The target is a bacterial COP-associated protein.

Target sequence: MKTLKIKGMSCQHCVKSVKKALEEIEGISNVAVDLQTGEATFEETRPVDGSIIREKIQKAGYELG

Starting antibody Fv, with heavy (HC) and light (LC) chains each numbered sequentially: VH: QVQLVQSGAEVKKPGSSVKVSCKASGGTFDYGALSWVRQAPGQGLEWMGWIRPHHGDANYAQKFQGRVIITADESSNTAYMELNSLKSEDTAVYYCAKRVYTETRSGGYTTYIVKDIWGQGTMVTVSS VL: DIVLTQTPLSLPVSLGDQASISCRSSQSLEDSFGYSSLHWYLQKPGQSPKLLIYKASNRASGVPDRFSGSGSGTDFTLKISRVEAEDLGVYFCSQTFDITPITFGAGTKLELK

Folding the sequences together gives this model.
Amino acid sequence: MKTLKIKGMSCQHCVKSVKKALEEIEGISNVAVDLQTGEATFEETRPVDGSIIREKIQKAGYELG
Amino acid sequence: QVQLVQSGAEVKKPGSSVKVSCKASGGTFDYGALSWVRQAPGQGLEWMGWIRPHHGDANYAQKFQGRVIITADESSNTAYMELNSLKSEDTAVYYCAKRVYTETRSGGYTTYIVKDIWGQGTMVTVSS
Amino acid sequence: DIVLTQTPLSLPVSLGDQASISCRSSQSLEDSFGYSSLHWYLQKPGQSPKLLIYKASNRASGVPDRFSGSGSGTDFTLKISRVEAEDLGVYFCSQTFDITPITFGAGTKLELK
């Protein structure tokens, strides 16, 4: 299980957007996003390049901690 | 190619308000944030706030909290920045800007082409 | 707020020179994946800023390869290998590590001697 700090989440629409962005990445599963902590957790079914995760999150309008 | 086209220059009196528009042309607003940035004559760039147009949620620099309202209208592909209680130091060029990430696949790998799109700027002059 | 300090503030050059511009951050811009959220812009007179470099070292779409960025953490450099007339203007660094607020350096004016 991997944990990311996501900056810029302010509402439940943000939670859905971040969850969707991560779920679209091949090799990521079981995504959970917590608005209160600003954290996303997930499992990698295969290695995923961190730059792909970062740019997918940025494209959605957020930043990584 | 998406372009951001802003409303025209405005001359305002102190204490009044201005509302600058920023229309996406040649496409629609995609997901992600659109920022408003201003530049006083001969000065540097100052971030005012951003909005995610699909959500409608906005975030403001502390300096502008209570004076600025950033909104978006998805149906017209237009974002707005309204600045209230204008002062002479609010004289500036106001820009909207958005970073665009285009996903591509090359040689079996995912990559991103990244660019900014900036509006042409809107001069707002505040004087008696 | 994250403060970005650019040096020099004015950089006189001749066409064909190499140019180097520094940006220092008051705190690290490096995320948990090792990427730094530091970007470079060029603004020509009467124009909007144009993105040159994002994430310290990646050229934006359409930017010539004579532009390069380097650095990580707190210390960043923009280099132009051979200055052309179209490169004259004001260069800004910007950070998006902290997005409330996003901040900019004061600028470096690249101008002819």

All structures and binding outcomes below are computed predictions rather than measurements.

## Trial 1: LC Y54M

Framework residue LC Y54 only grazes target E55. For LC Y54M, the prediction is essentially no change from the starting design, which remains the current lead. Methionine makes no steady target contact, suggesting that the tyrosine contributes little.

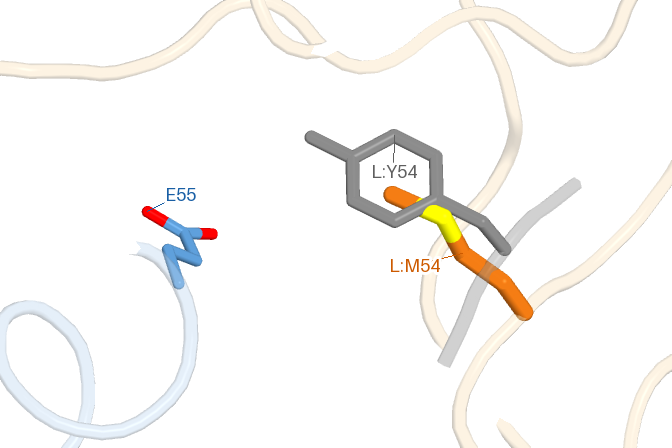
LC Y54M near target E55, with the old side chain gray, the new one orange and target residues blue. Each close-up shows one of several predicted models, with close polar atoms joined by dashes; the description keeps to bonds found in a majority of the models.

## Trial 2: HC Y31E

HC Y31, in CDR-H1, lightly brushes target K59. Modeling HC Y31E suggests enhanced binding, and the mutation is kept. Glutamate packs against target helix residues K59 and A60, where its negative charge probably suits the lysine.

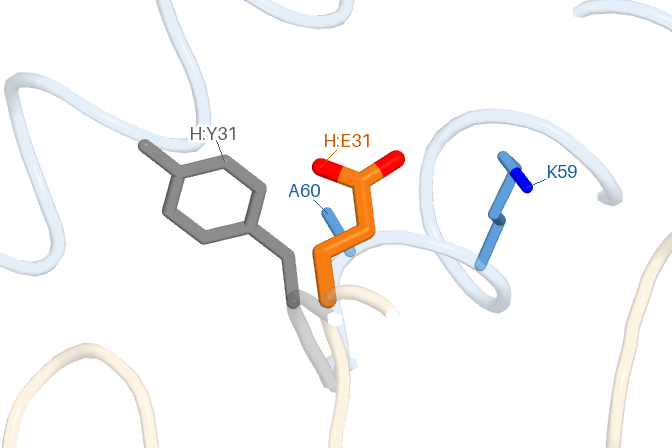
HC Y31E with target K59 and A60.

## Trial 3: HC H54S/LC F33Y

HC H54, in CDR-H2, skims target H13, while LC F33, in CDR-L1, packs against target L4, G50, I53 and L64. With HC H54S/LC F33Y, the complex is expected to form more readily, and both mutations are carried forward. Serine has no steady contact, and tyrosine covers the same hydrophobic patch as phenylalanine. The contacts do not explain the gain, and neither mutation can be credited alone.

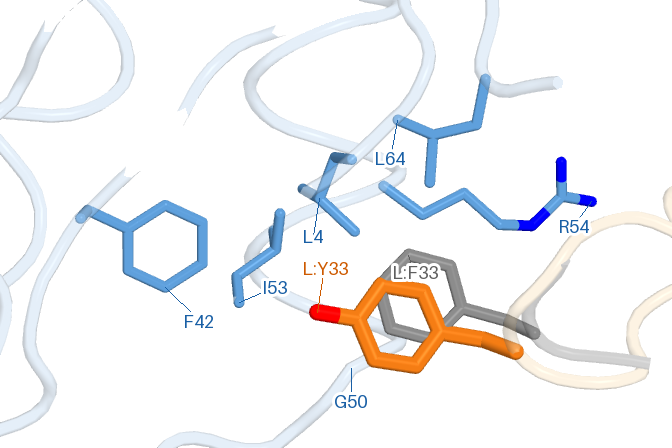
LC F33Y with target L4, F42, G50, I53, R54 and L64.

## Trial 4: LC Y35D

LC Y35, in CDR-L1, rests against target S51 and R54. In the LC Y35D variant, predicted recognition is poorer, so tyrosine stays. Aspartate forms a salt bridge with target R54, but LC D31 loses its own bridge to that arginine and LC S37 loses its hydrogen bond to it. The neighboring aspartates may compete for the same positive charge.

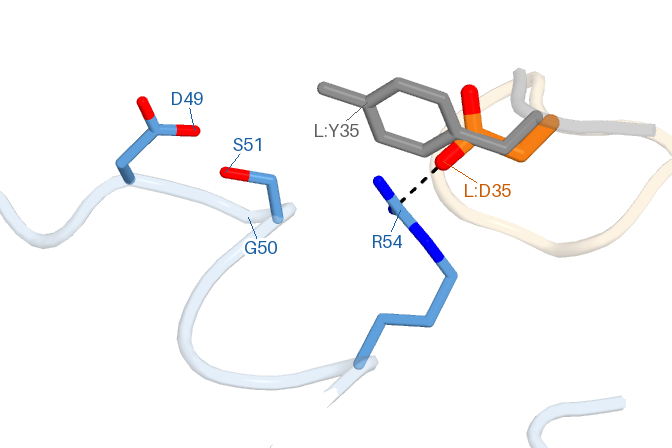
LC Y35D with target D49, G50, S51 and R54.

## Trial 5: HC H55N

HC H55, in CDR-H2, packs against target H13 and C14 and hydrogen-bonds to target S17 and Y62. Bearing HC H55N, the binder is predicted to bind less strongly, and the mutation is dropped. Asparagine only grazes target H13, C14 and Y62. The smaller amide apparently cannot reproduce the ring's combination of packing and hydrogen bonding.

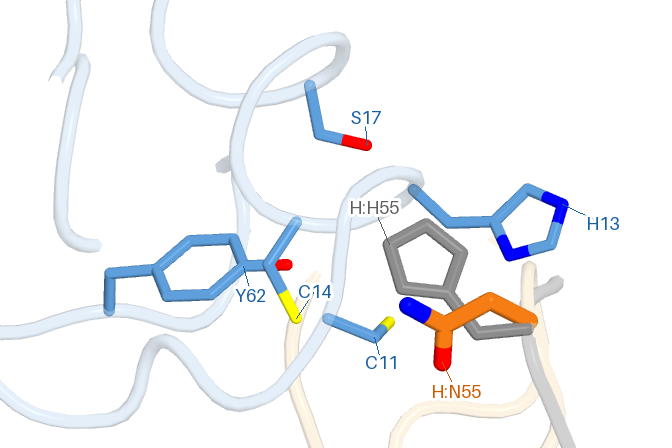
HC H55N with target C11, H13, C14, S17 and Y62.

## Trial 6: LC D31N

LC D31, in CDR-L1, forms a salt bridge with target R54. Carrying LC D31N, the binder is computed to bind better than the current lead and replaces it. Asparagine trades the bridge for a hydrogen bond to the target L64 backbone. LC Y33 slips off target G50 and I53, meets G65 and hydrogen-bonds to the K5 backbone, while LC Y35 gains a hydrogen bond to target Q58. The neutral amide, which can donate hydrogen bonds, may let the loop settle against the target's C-terminus.

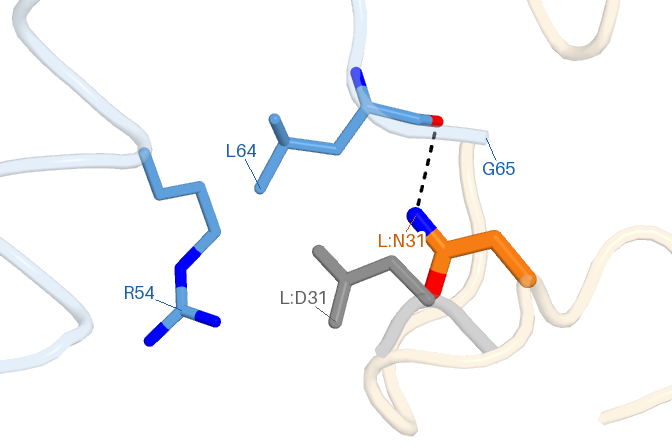
LC D31N with target R54, L64 and G65.

## Trial 7: LC S37Y

LC S37, in CDR-L1, now makes only marginal contact with target E63. For LC S37Y, the prediction is a large regression, and serine is retained. The variant cannot be placed reliably on the target, so its contacts are unknown. A bulky ring may simply not fit here.

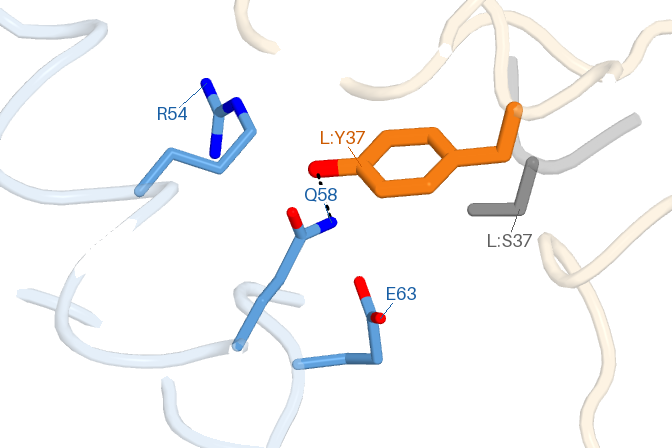
LC S37Y with target R54, Q58 and E63.

## Trial 8: LC Y33W

LC Y33 packs against target L4, L64 and G65 and hydrogen-bonds to the K5 backbone. When modeled, LC Y33W appears to leave binding about the same, and it is not adopted. Tryptophan lacks the hydrogen bond but covers target L4, G50, I53 and L64. The added hydrophobic packing plausibly offsets the polar loss.

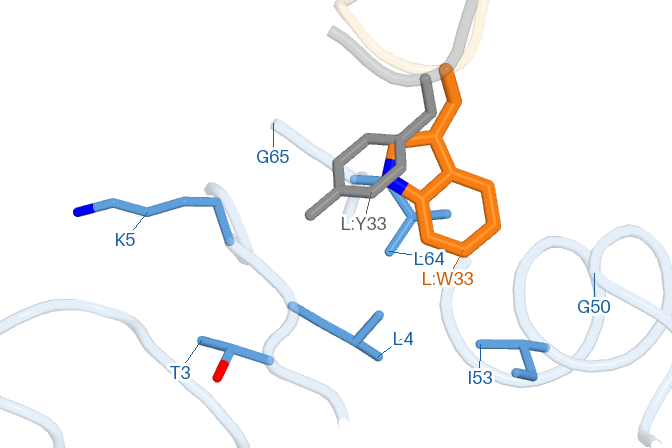
LC Y33W with target T3, L4, K5, G50, I53, L64 and G65.

## Trial 9: HC R52K

HC R52, in CDR-H2, hydrogen-bonds to the backbone of target loop residues G8 and G61 and leans on Y62. With HC R52K, the complex is expected to form less readily, so arginine stays. Lysine keeps these contacts, and HC D57 gains a hydrogen bond to target S10, but HC H55 loses its bonds to target S17 and Y62. Arginine's broad, flat guanidinium group may position the surrounding loop better.

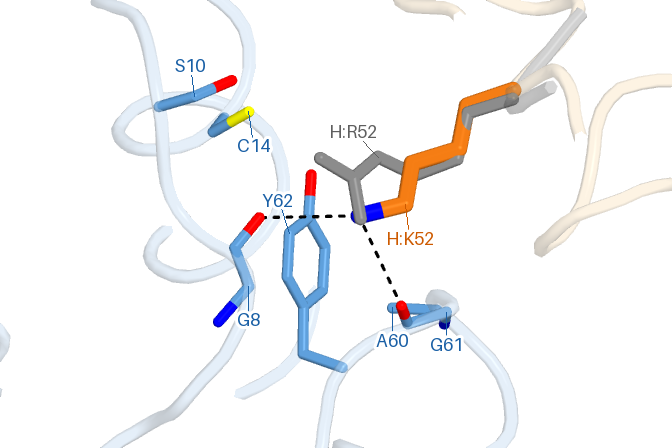
HC R52K with target G8, S10, C14, A60, G61 and Y62.

## Trial 10: LC Y35I

LC Y35 now packs against target R54, E63 and L64 and hydrogen-bonds to Q58 and E63. Predicted recognition is poorer in the LC Y35I variant, which is set aside. Isoleucine touches only target R54. It probably gives up tyrosine's hydrogen bonds without offering this charged surface a polar partner in return.

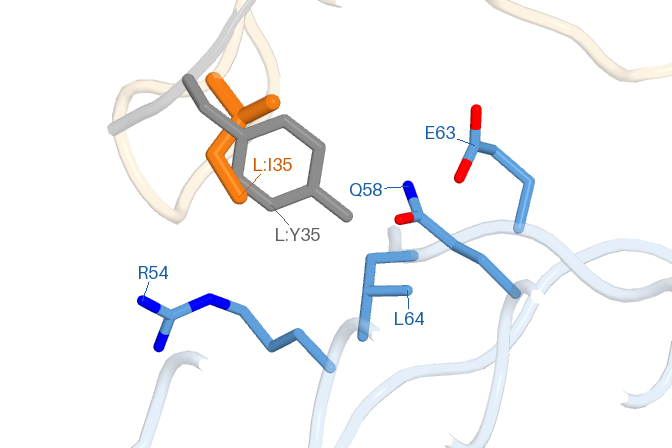
LC Y35I with target R54, Q58, E63 and L64.

## Trial 11: HC R52H/LC S32A

HC R52 hydrogen-bonds to the target G8 and G61 backbone, while LC S32, in CDR-L1, bonds to the target G65 backbone through both its main chain and its hydroxyl. Bearing HC R52H/LC S32A, the binder is predicted to bind far less strongly, and neither mutation is kept. No dependable binding arrangement emerges. Histidine's shorter reach and alanine's missing hydroxyl could each matter, but their effects cannot be separated.

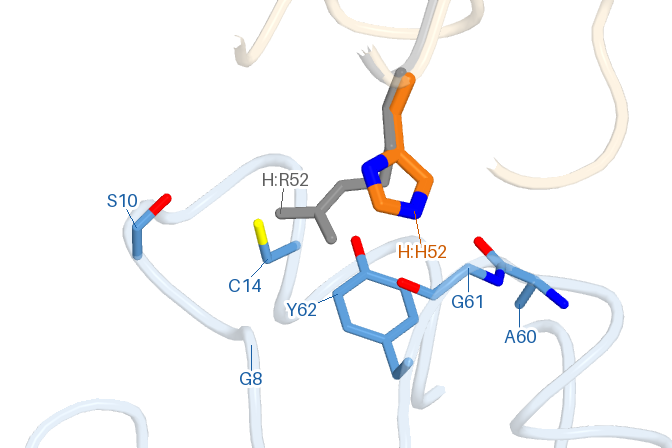
HC R52H overlaid on the current lead's pose, with target G8, S10, C14, A60, G61 and Y62.

## Trial 12: LC Y35D

LC Y35 still contacts target R54, Q58, E63 and L64. Carrying LC Y35D, the binder is computed to bind better and becomes the current lead. Aspartate forms a salt bridge with target R54, and HC Y112 gains packing against target K56 and K59, although hydrogen bonds from LC N31 and the HC Y101 backbone are lost. The background differs from trial 4 only by LC D31N, which suggests that the new aspartate helps once its acidic neighbor no longer competes for the arginine.

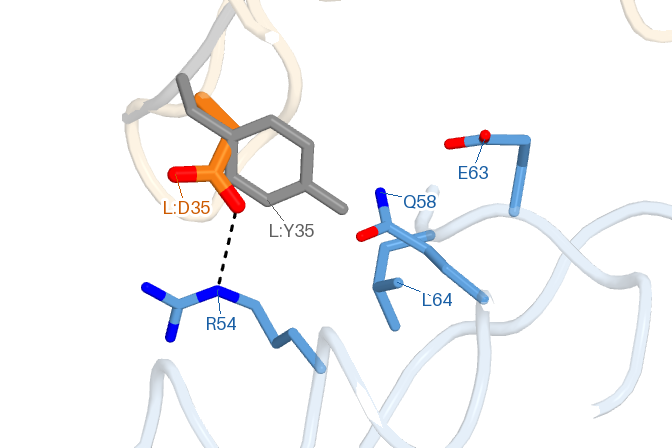
LC Y35D with target R54, Q58, E63 and L64.

## Trial 13: LC Y54R

LC Y54 remains at the fringe of the interface, brushing target E55. For LC Y54R, the prediction is little or no change, and tyrosine is retained. Arginine forms a salt bridge with target E55, but such a pair may add little at an edge where water competes for both charges. As with methionine, the position seems tolerant.

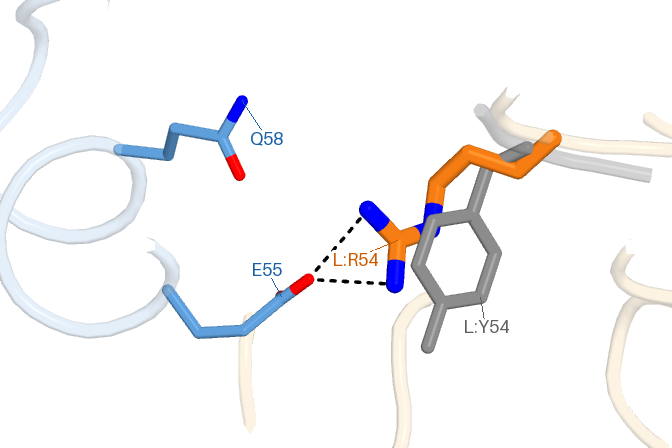
LC Y54R with target E55 and Q58.

## Trial 14: HC A33R

HC A33, in CDR-H1, scarcely reaches target G61. Modeling HC A33R suggests enhanced binding, and the mutation joins the current lead. Arginine packs against target G61 and forms a salt bridge with E63, and the HC Y101 backbone regains its hydrogen bond to target K59. The long side chain likely spans a gap that alanine leaves open, bringing a complementary charge to the target loop.

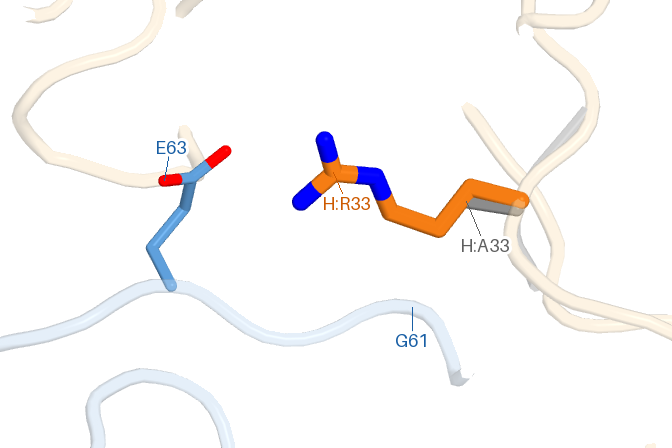
HC A33R with target G61 and E63.

## Trial 15: LC F97V

LC F97, in CDR-L3, hydrogen-bonds to target K7 through its main chain. With LC F97V, the complex is expected to form about as readily, and the current lead is unchanged. Valine preserves the bond, consistent with a contact that does not depend on the side chain.

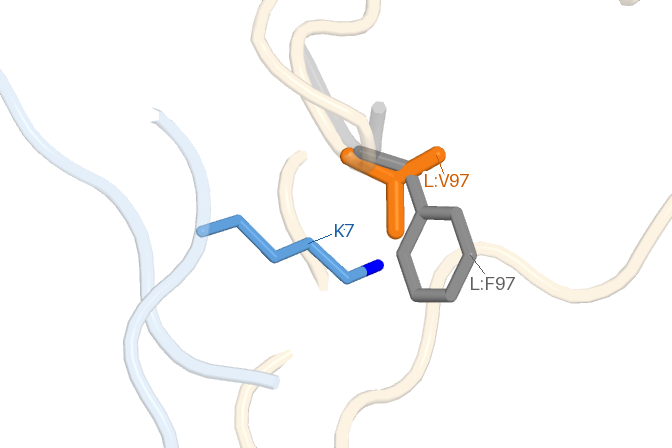
LC F97V with target K7.

## Trial 16: HC R52K

HC R52 hydrogen-bonds to the target G8 and G61 backbone and packs against G61 and Y62. In the HC R52K variant, predicted recognition is poorer, and arginine is kept. Lysine loses the bond to target G61, and HC H55 again loses its bond to target Y62. Together with trial 9, this suggests that arginine's shape matters beyond its charge.

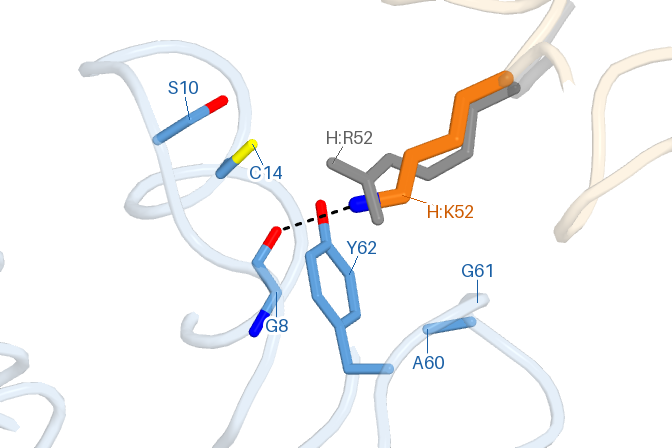
HC R52K with target G8, S10, C14, A60, G61 and Y62.

## Final design and target preferences

The best design combines HC Y31E/A33R/H54S with LC D31N/F33Y/Y35D. It is predicted to bind far better than the starting design, through a confidently modeled interface.

Final sequence: VH: QVQLVQSGAEVKKPGSSVKVSCKASGGTFDEGRLSWVRQAPGQGLEWMGWIRPSHGDANYAQKFQGRVIITADESSNTAYMELNSLKSEDTAVYYCAKRVYTETRSGGYTTYIVKDIWGQGTMVTVSS VL: DIVLTQTPLSLPVSLGDQASISCRSSQSLENSYGDSSLHWYLQKPGQSPKLLIYKASNRASGVPDRFSGSGSGTDFTLKISRVEAEDLGVYFCSQTFDITPITFGAGTKLELK

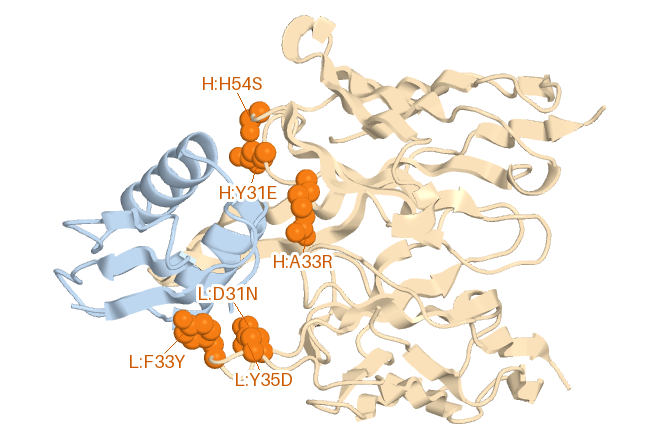
The final complex, with the target pale blue, the binder pale orange and side chains that differ from the start shown as orange spheres.

The predictions favor complementary charges at specific sites: HC E31 against target K59, HC R33 against target E63, and LC D35 against target R54, provided LC position 31 carries neutral asparagine. They favor arginine at HC 52 for the target G8 and G61 backbone, histidine at HC 55 against target H13 and C14, and an aromatic ring at LC 33 over target L4 and L64.

HC Y101, HC Y112 and LC K55 also engage the target helix spanning I52 to K59, and LC I99 packs against target G8, Y62 and E63, though none is varied here. LC S32 holds the target G65 backbone and is safest left unchanged. LC 54 and LC 97 tolerate the replacements tried.

The predictions disfavor aspartates at both LC 31 and LC 35, isoleucine at LC 35, bulky tyrosine at LC 37, lysine at HC 52, asparagine at HC 55, and the HC R52H/LC S32A pair.